# Interface swaps in a nanobody designed against a Microviridae nonstructural protein

Target, nonstructural protein from Microviridae sp.: MLVFTVRDAKAEAYMSPFYMKTRGEALRAFMDTVGNPDHLFSKHPEDYSLYALGAFDDSNGTFSLLQEPEFMGSAVDLVKPTA

Starting nanobody, numbered sequentially: QVQLVESGGGLVQPGGSLRLSCAASGSGYRIYLIGWYRQAPGEQRESVASMQGTGRTHYADSVKGRFTISRDNAKNTVALQMNSLKPEDTAVYYCHALIEARGEINEYWGQGTQVTVSS

All structures were computed, and every binding outcome was a prediction drawn from them, not a measurement.

## The CDR2 and CDR3 contacts

In step 1, the predicted effect of Q52->N + H58->F on the starting nanobody's binding was a reduction. In CDR2, Q52 had hydrogen-bonded to target S74 and D77, and H58 had rested against target F71. The variant could not be placed reliably, leaving the cause unclear, and the starting design remained the current lead.

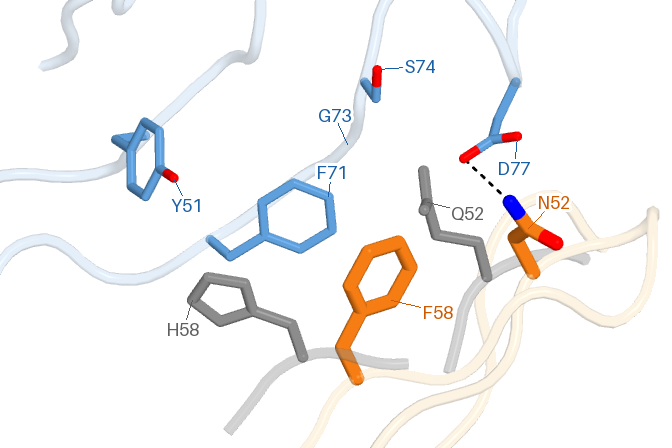
Q52->N + H58->F near target F71, S74 and D77, with old side chains gray, new ones orange and target residues blue. Dashes in these pictures mark polar contacts in a single prediction; some don't hold up in repeat predictions, and the text doesn't count them.

In step 2, G103->L + E107->L was predicted to leave the nanobody a poorer binder. In CDR3, the G103 backbone had hydrogen-bonded to target R28, and E107 had formed a salt bridge with target R23. No dependable pose emerged, although leucine could not have preserved that charge pairing.

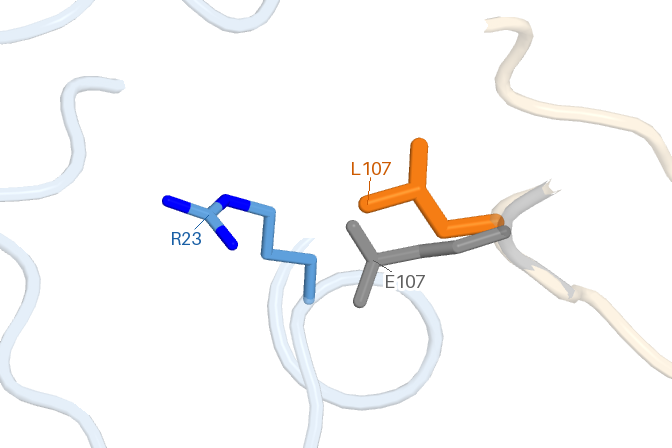
E107->L beside target R23, with the variant laid onto the earlier pose.

After E100->D + I105->L in step 3, the modelled affinity was lower. Binder E100 had paired with the charge of target R28, while I105 had lain against target G24, L27 and R28. The new contacts were uncertain, but a loss from such conservative swaps suggested that reach or shape mattered here.

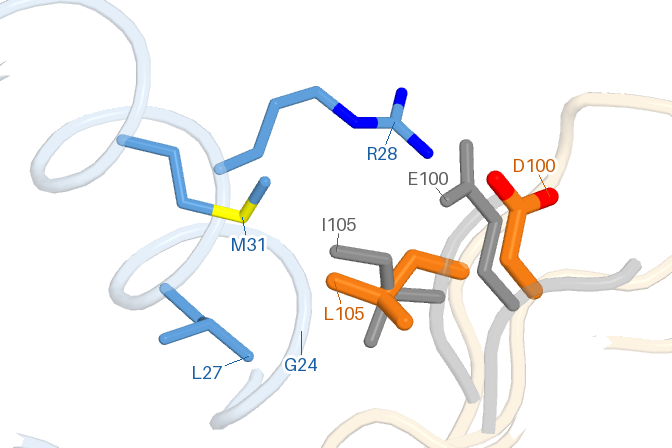
E100->D + I105->L among target G24, L27, R28 and M31.

## Around target M72, D77 and L78

With Q52->Y + E107->D in step 4, the starting design was expected to be outperformed as a binder. Binder residue 52 traded its hydrogen bonds to target S74 and D77 for one to the M72 backbone, and its ring reached L78. The shorter D107 gave up the salt bridge to target R23 and bonded to the G24 backbone. The pose also shifted, and neither swap could be credited alone. Both entered the current lead.

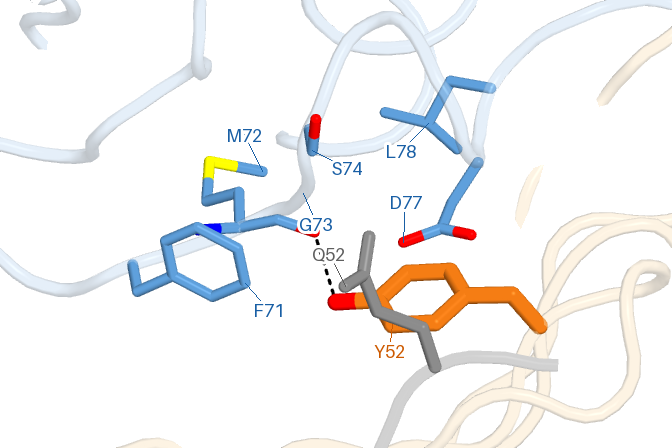
Q52->Y beside target M72, S74, D77 and L78.

In step 5, the computed effect of Y52->F + D107->T, judged against the current lead, was weaker binding. Binder F52 still touched target L78 but lacked the hydroxyl for bonding to the M72 backbone. T107 stayed against target G24 without the hydrogen bond. Either lost bond might have contributed.

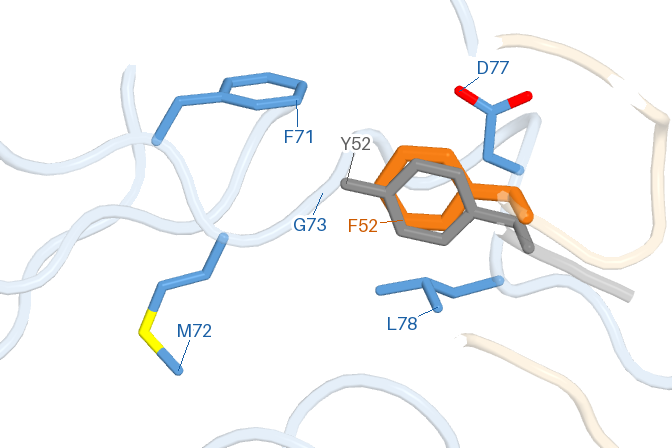
Y52->F near target F71, M72, D77 and L78.

In step 6, L33->I + R56->N was predicted to make a far better binder. In CDR1, I33 kept leucine's contact with target L27 and added L78, perhaps fitting this hydrophobic surface more closely. N56 replaced a salt bridge to target D77 with a hydrogen bond, and framework Y37 gained hydrogen bonds to target R23 and E70. Both swaps were carried forward.

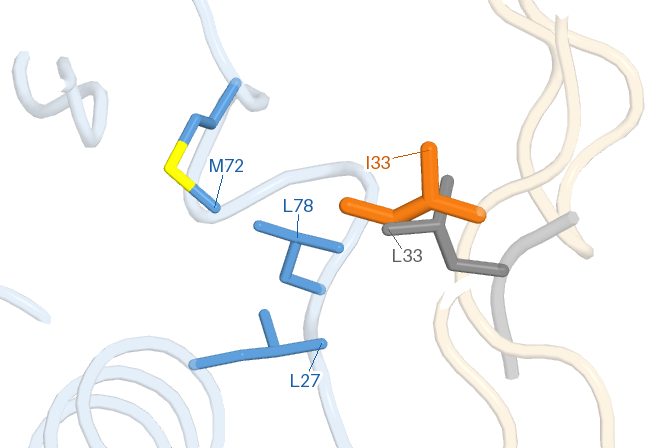
L33->I among target L27, M72 and L78.

After I33->S + N56->R in step 7, the predicted affinity was far lower. Binder I33 had touched target L27 and L78, and N56 had bonded to target D77, but their replacements could not be positioned with confidence. Since earlier leads had accommodated R56, the small, polar serine seemed the likelier cause.

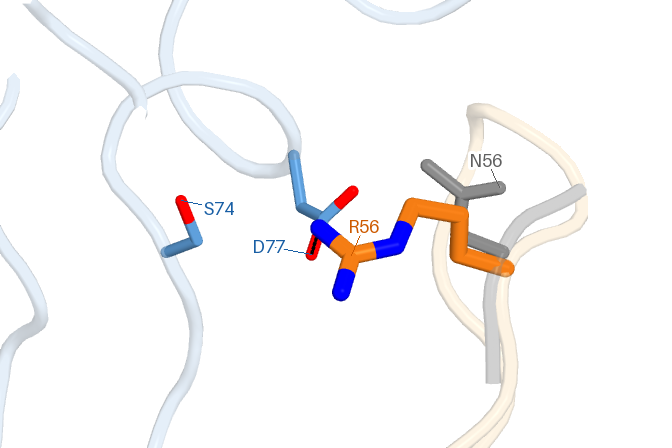
N56->R near target S74 and D77.

Against I33->L + Y52->E in step 8, the current lead was expected to remain the better binder. Binder residue 33 moved from target L27 and L78 to F71 and M72. E52 hydrogen-bonded to target S74 instead of M72, lost L78 and brought a negative charge close to D77, which probably repelled it.

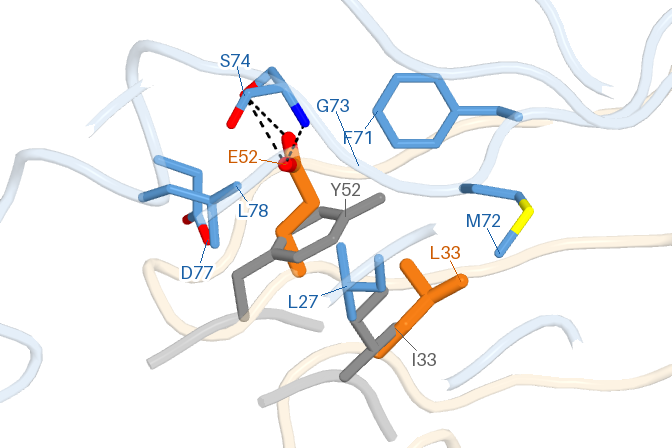
I33->L + Y52->E near target L27, M72, S74, D77 and L78.

## The target's P81 loop and R23–M31 helix

In step 9, the modelled effect of R30->I + A101->V on binding was an improvement. Binder residue 30 leaned on target P81 before and after, while residue 101 made no lasting contact in either form. Binder Y32 gained target V79 and K80, although I33 lost target L27. Removing a positive charge near K80 may have helped, but the swaps were not separated. This variant became the current lead.

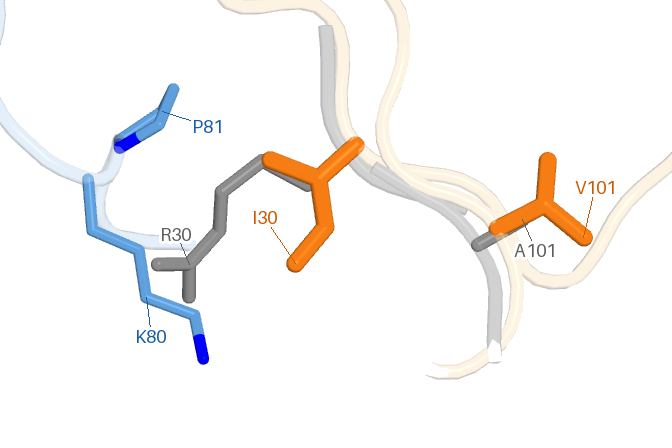
R30->I + A101->V with target K80 and P81.

In step 10, I30->F + D107->Y was predicted to yield a much poorer binder. F30 retained the contact with target P81. Where D107 had by now touched target R23, tyrosine spread onto G24 and L27 as well. However, binder Y32 lost target L27 and binder Y52 lost target L78. The added bulk may have disturbed these contacts, and removing an acid beside R23 may also have been costly.

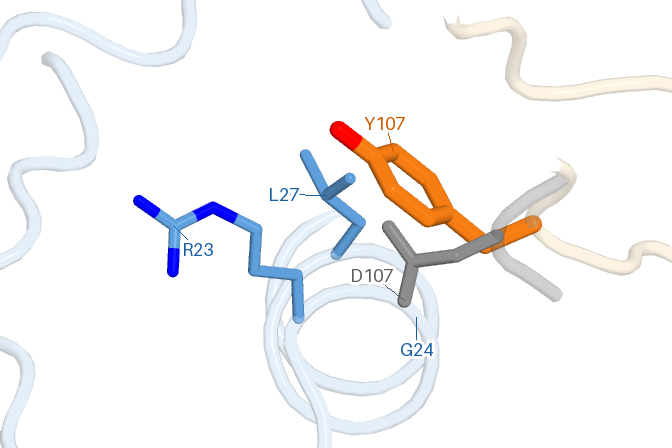
D107->Y beside target R23, G24 and L27, with the old binder laid onto the new pose.

After E104->D + I105->Q in step 11, the computed affinity was far lower. Binder E104 had only grazed target R28, and D104 made no persistent contact. Q105 formed a backbone hydrogen bond with target R28 but lost isoleucine's contacts with G24 and L27, and the pose shifted. Losing that hydrophobic cover on the helix was a plausible cause.

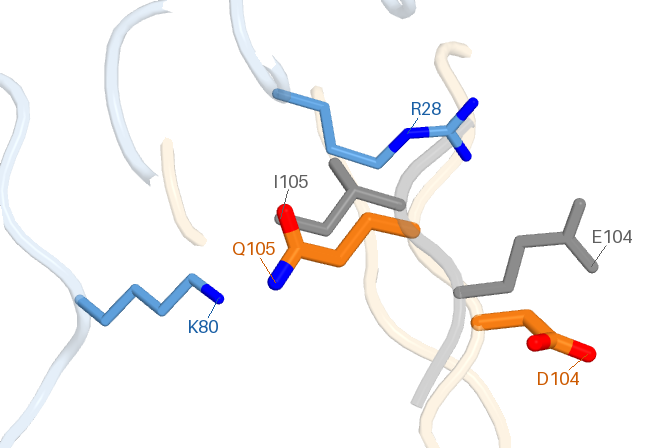
E104->D + I105->Q near target R28 and K80, with the old binder laid onto the new pose.

Compared with I33->V + I105->L in step 12, the current lead was predicted to stay the stronger binder. The smaller V33 scarcely reached target L78, and L105 kept target G24 and L27 but lost R28. Hydrophobicity alone was apparently not enough at one or both positions.

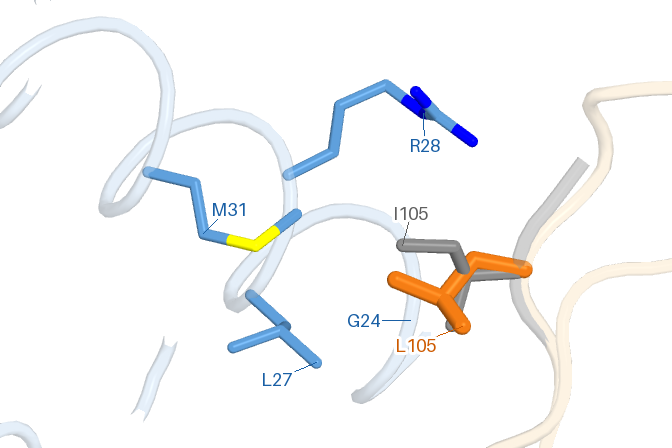
I105->L against target G24, L27, R28 and M31.

In step 13, the predicted effect of L98->V + E104->Y on binding was a large reduction. Shortening binder residue 98 kept target L27 within reach but not R23, and Y104 lost glutamate's marginal contact with target R28. Binder E100 also lost its salt bridge to R28, and binder I105 came away from L27, suggesting a wider loosening of CDR3.

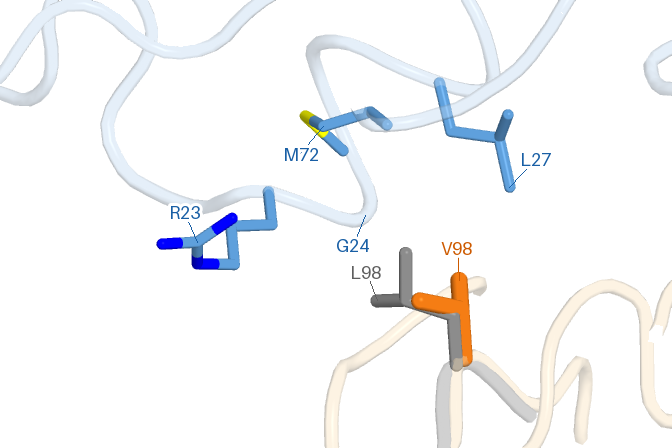
L98->V near target R23, G24, L27 and M72.

## CDR1 and CDR2 along target M72–P81

In step 14, Y52->H + N56->H was expected to leave the nanobody a far weaker binder. H52 preserved the hydrogen bond to the target M72 backbone, but its smaller ring no longer lay against M72 or L78. H56 engaged target D77 much as asparagine had, so the lost packing at residue 52 was the more apparent, though unproven, explanation.

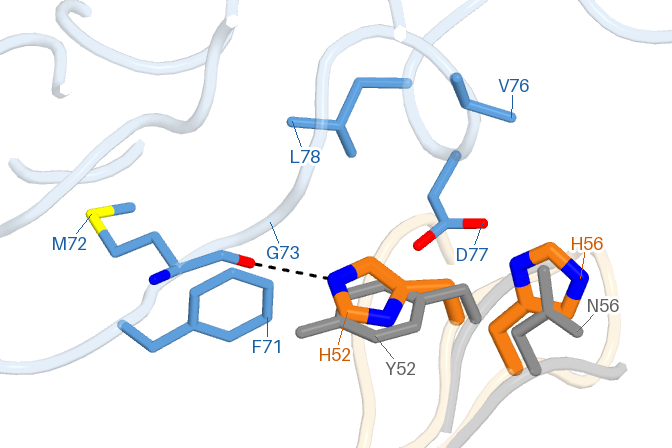
Y52->H + N56->H near target M72, G73, D77 and L78.

After Y32->F + T54->A in step 15, the modelled affinity was much lower. F32 kept most of tyrosine's contacts but lost target V79, and A54 could not replace threonine's hydrogen bond to target D77. Each swap removed a hydroxyl, and the contacts did not settle which mattered more.

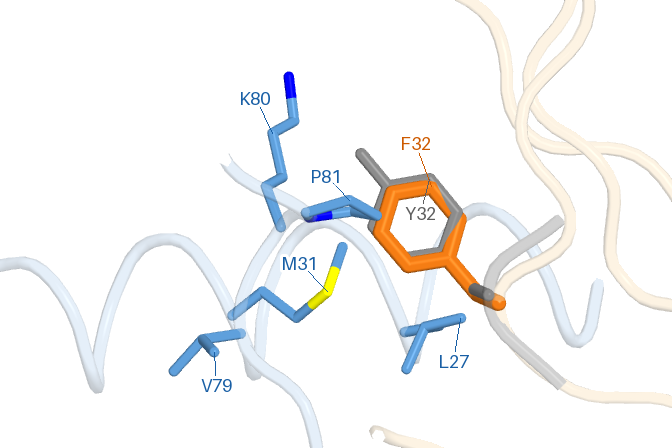
Y32->F among target L27, M31, V79, K80 and P81.

Against I30->W + Y52->Q in step 16, the current lead was predicted to be the better binder by far. W30 touched target K80 as well as P81, while Q52 bonded to the backbone of target S74 instead of M72 and lost L78. Binder I33 also lost L78, and binder Y32 lost target V79 and P81. A new salt bridge from binder E100 to target K80 apparently did not compensate.

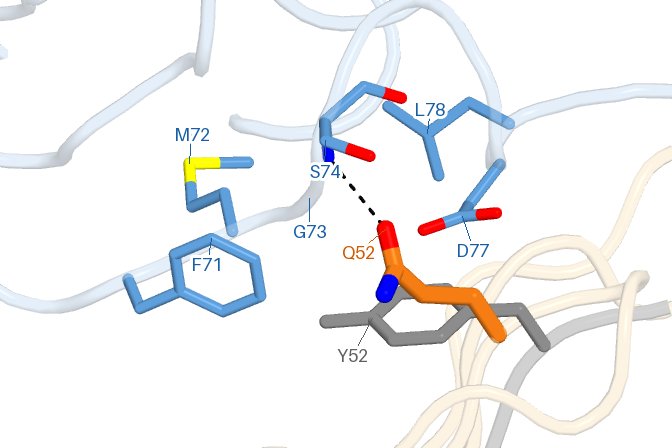
Y52->Q beside target M72, S74, D77 and L78.

## The interface as a whole

The best design came from step 9 and carried R30->I + L33->I + Q52->Y + R56->N + A101->V + E107->D. It had a confidently modelled interface and was predicted to bind far better than the starting nanobody.

Final sequence: QVQLVESGGGLVQPGGSLRLSCAASGSGYIIYIIGWYRQAPGEQRESVASMYGTGNTHYADSVKGRFTISRDNAKNTVALQMNSLKPEDTAVYYCHALIEVRGEINDYWGQGTQVTVSS

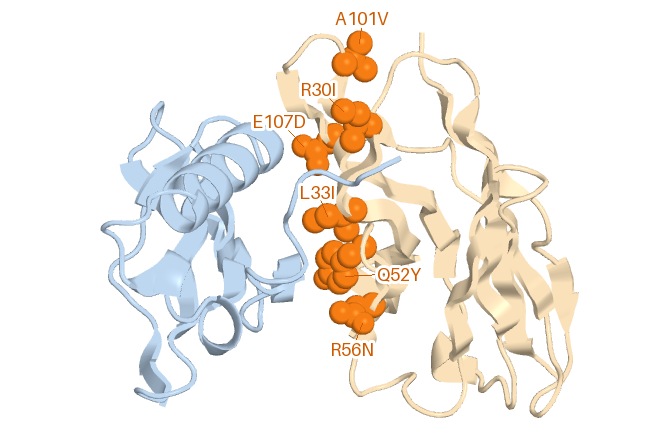
The final complex, with the target pale blue, the binder pale orange and side chains that differed from the start as orange spheres.

Because swaps came in pairs, preferences at single positions remained inferences. Along target M72–L78, the predictions favored tyrosine at binder position 52, the only residue tried there that both bonded to the M72 backbone and reached L78. They also favored isoleucine at 33 against target L78, and the compact polar T54 and N56 as hydrogen-bond partners for target D77. Binder I30 suited target P81, while Y32 spanned the target's helix and its V79–P81 loop.

On the helix, the predictions favored aliphatic L98 and I105 over target L27, with acidic E100 and D107 facing target R28 and R23, respectively. Framework Y37 and Q44, never swapped, added hydrogen bonds to target E70 and the nearby backbone.

The changes to avoid, by these predictions, were an acid or a smaller side chain at binder position 52, smaller residues at 33 or 98, and replacement of I105. Variants lacking the acid at 107 or the hydroxyls at 32 and 54 also fared worse, as did those with an aromatic residue at 30, even when it added contacts of its own.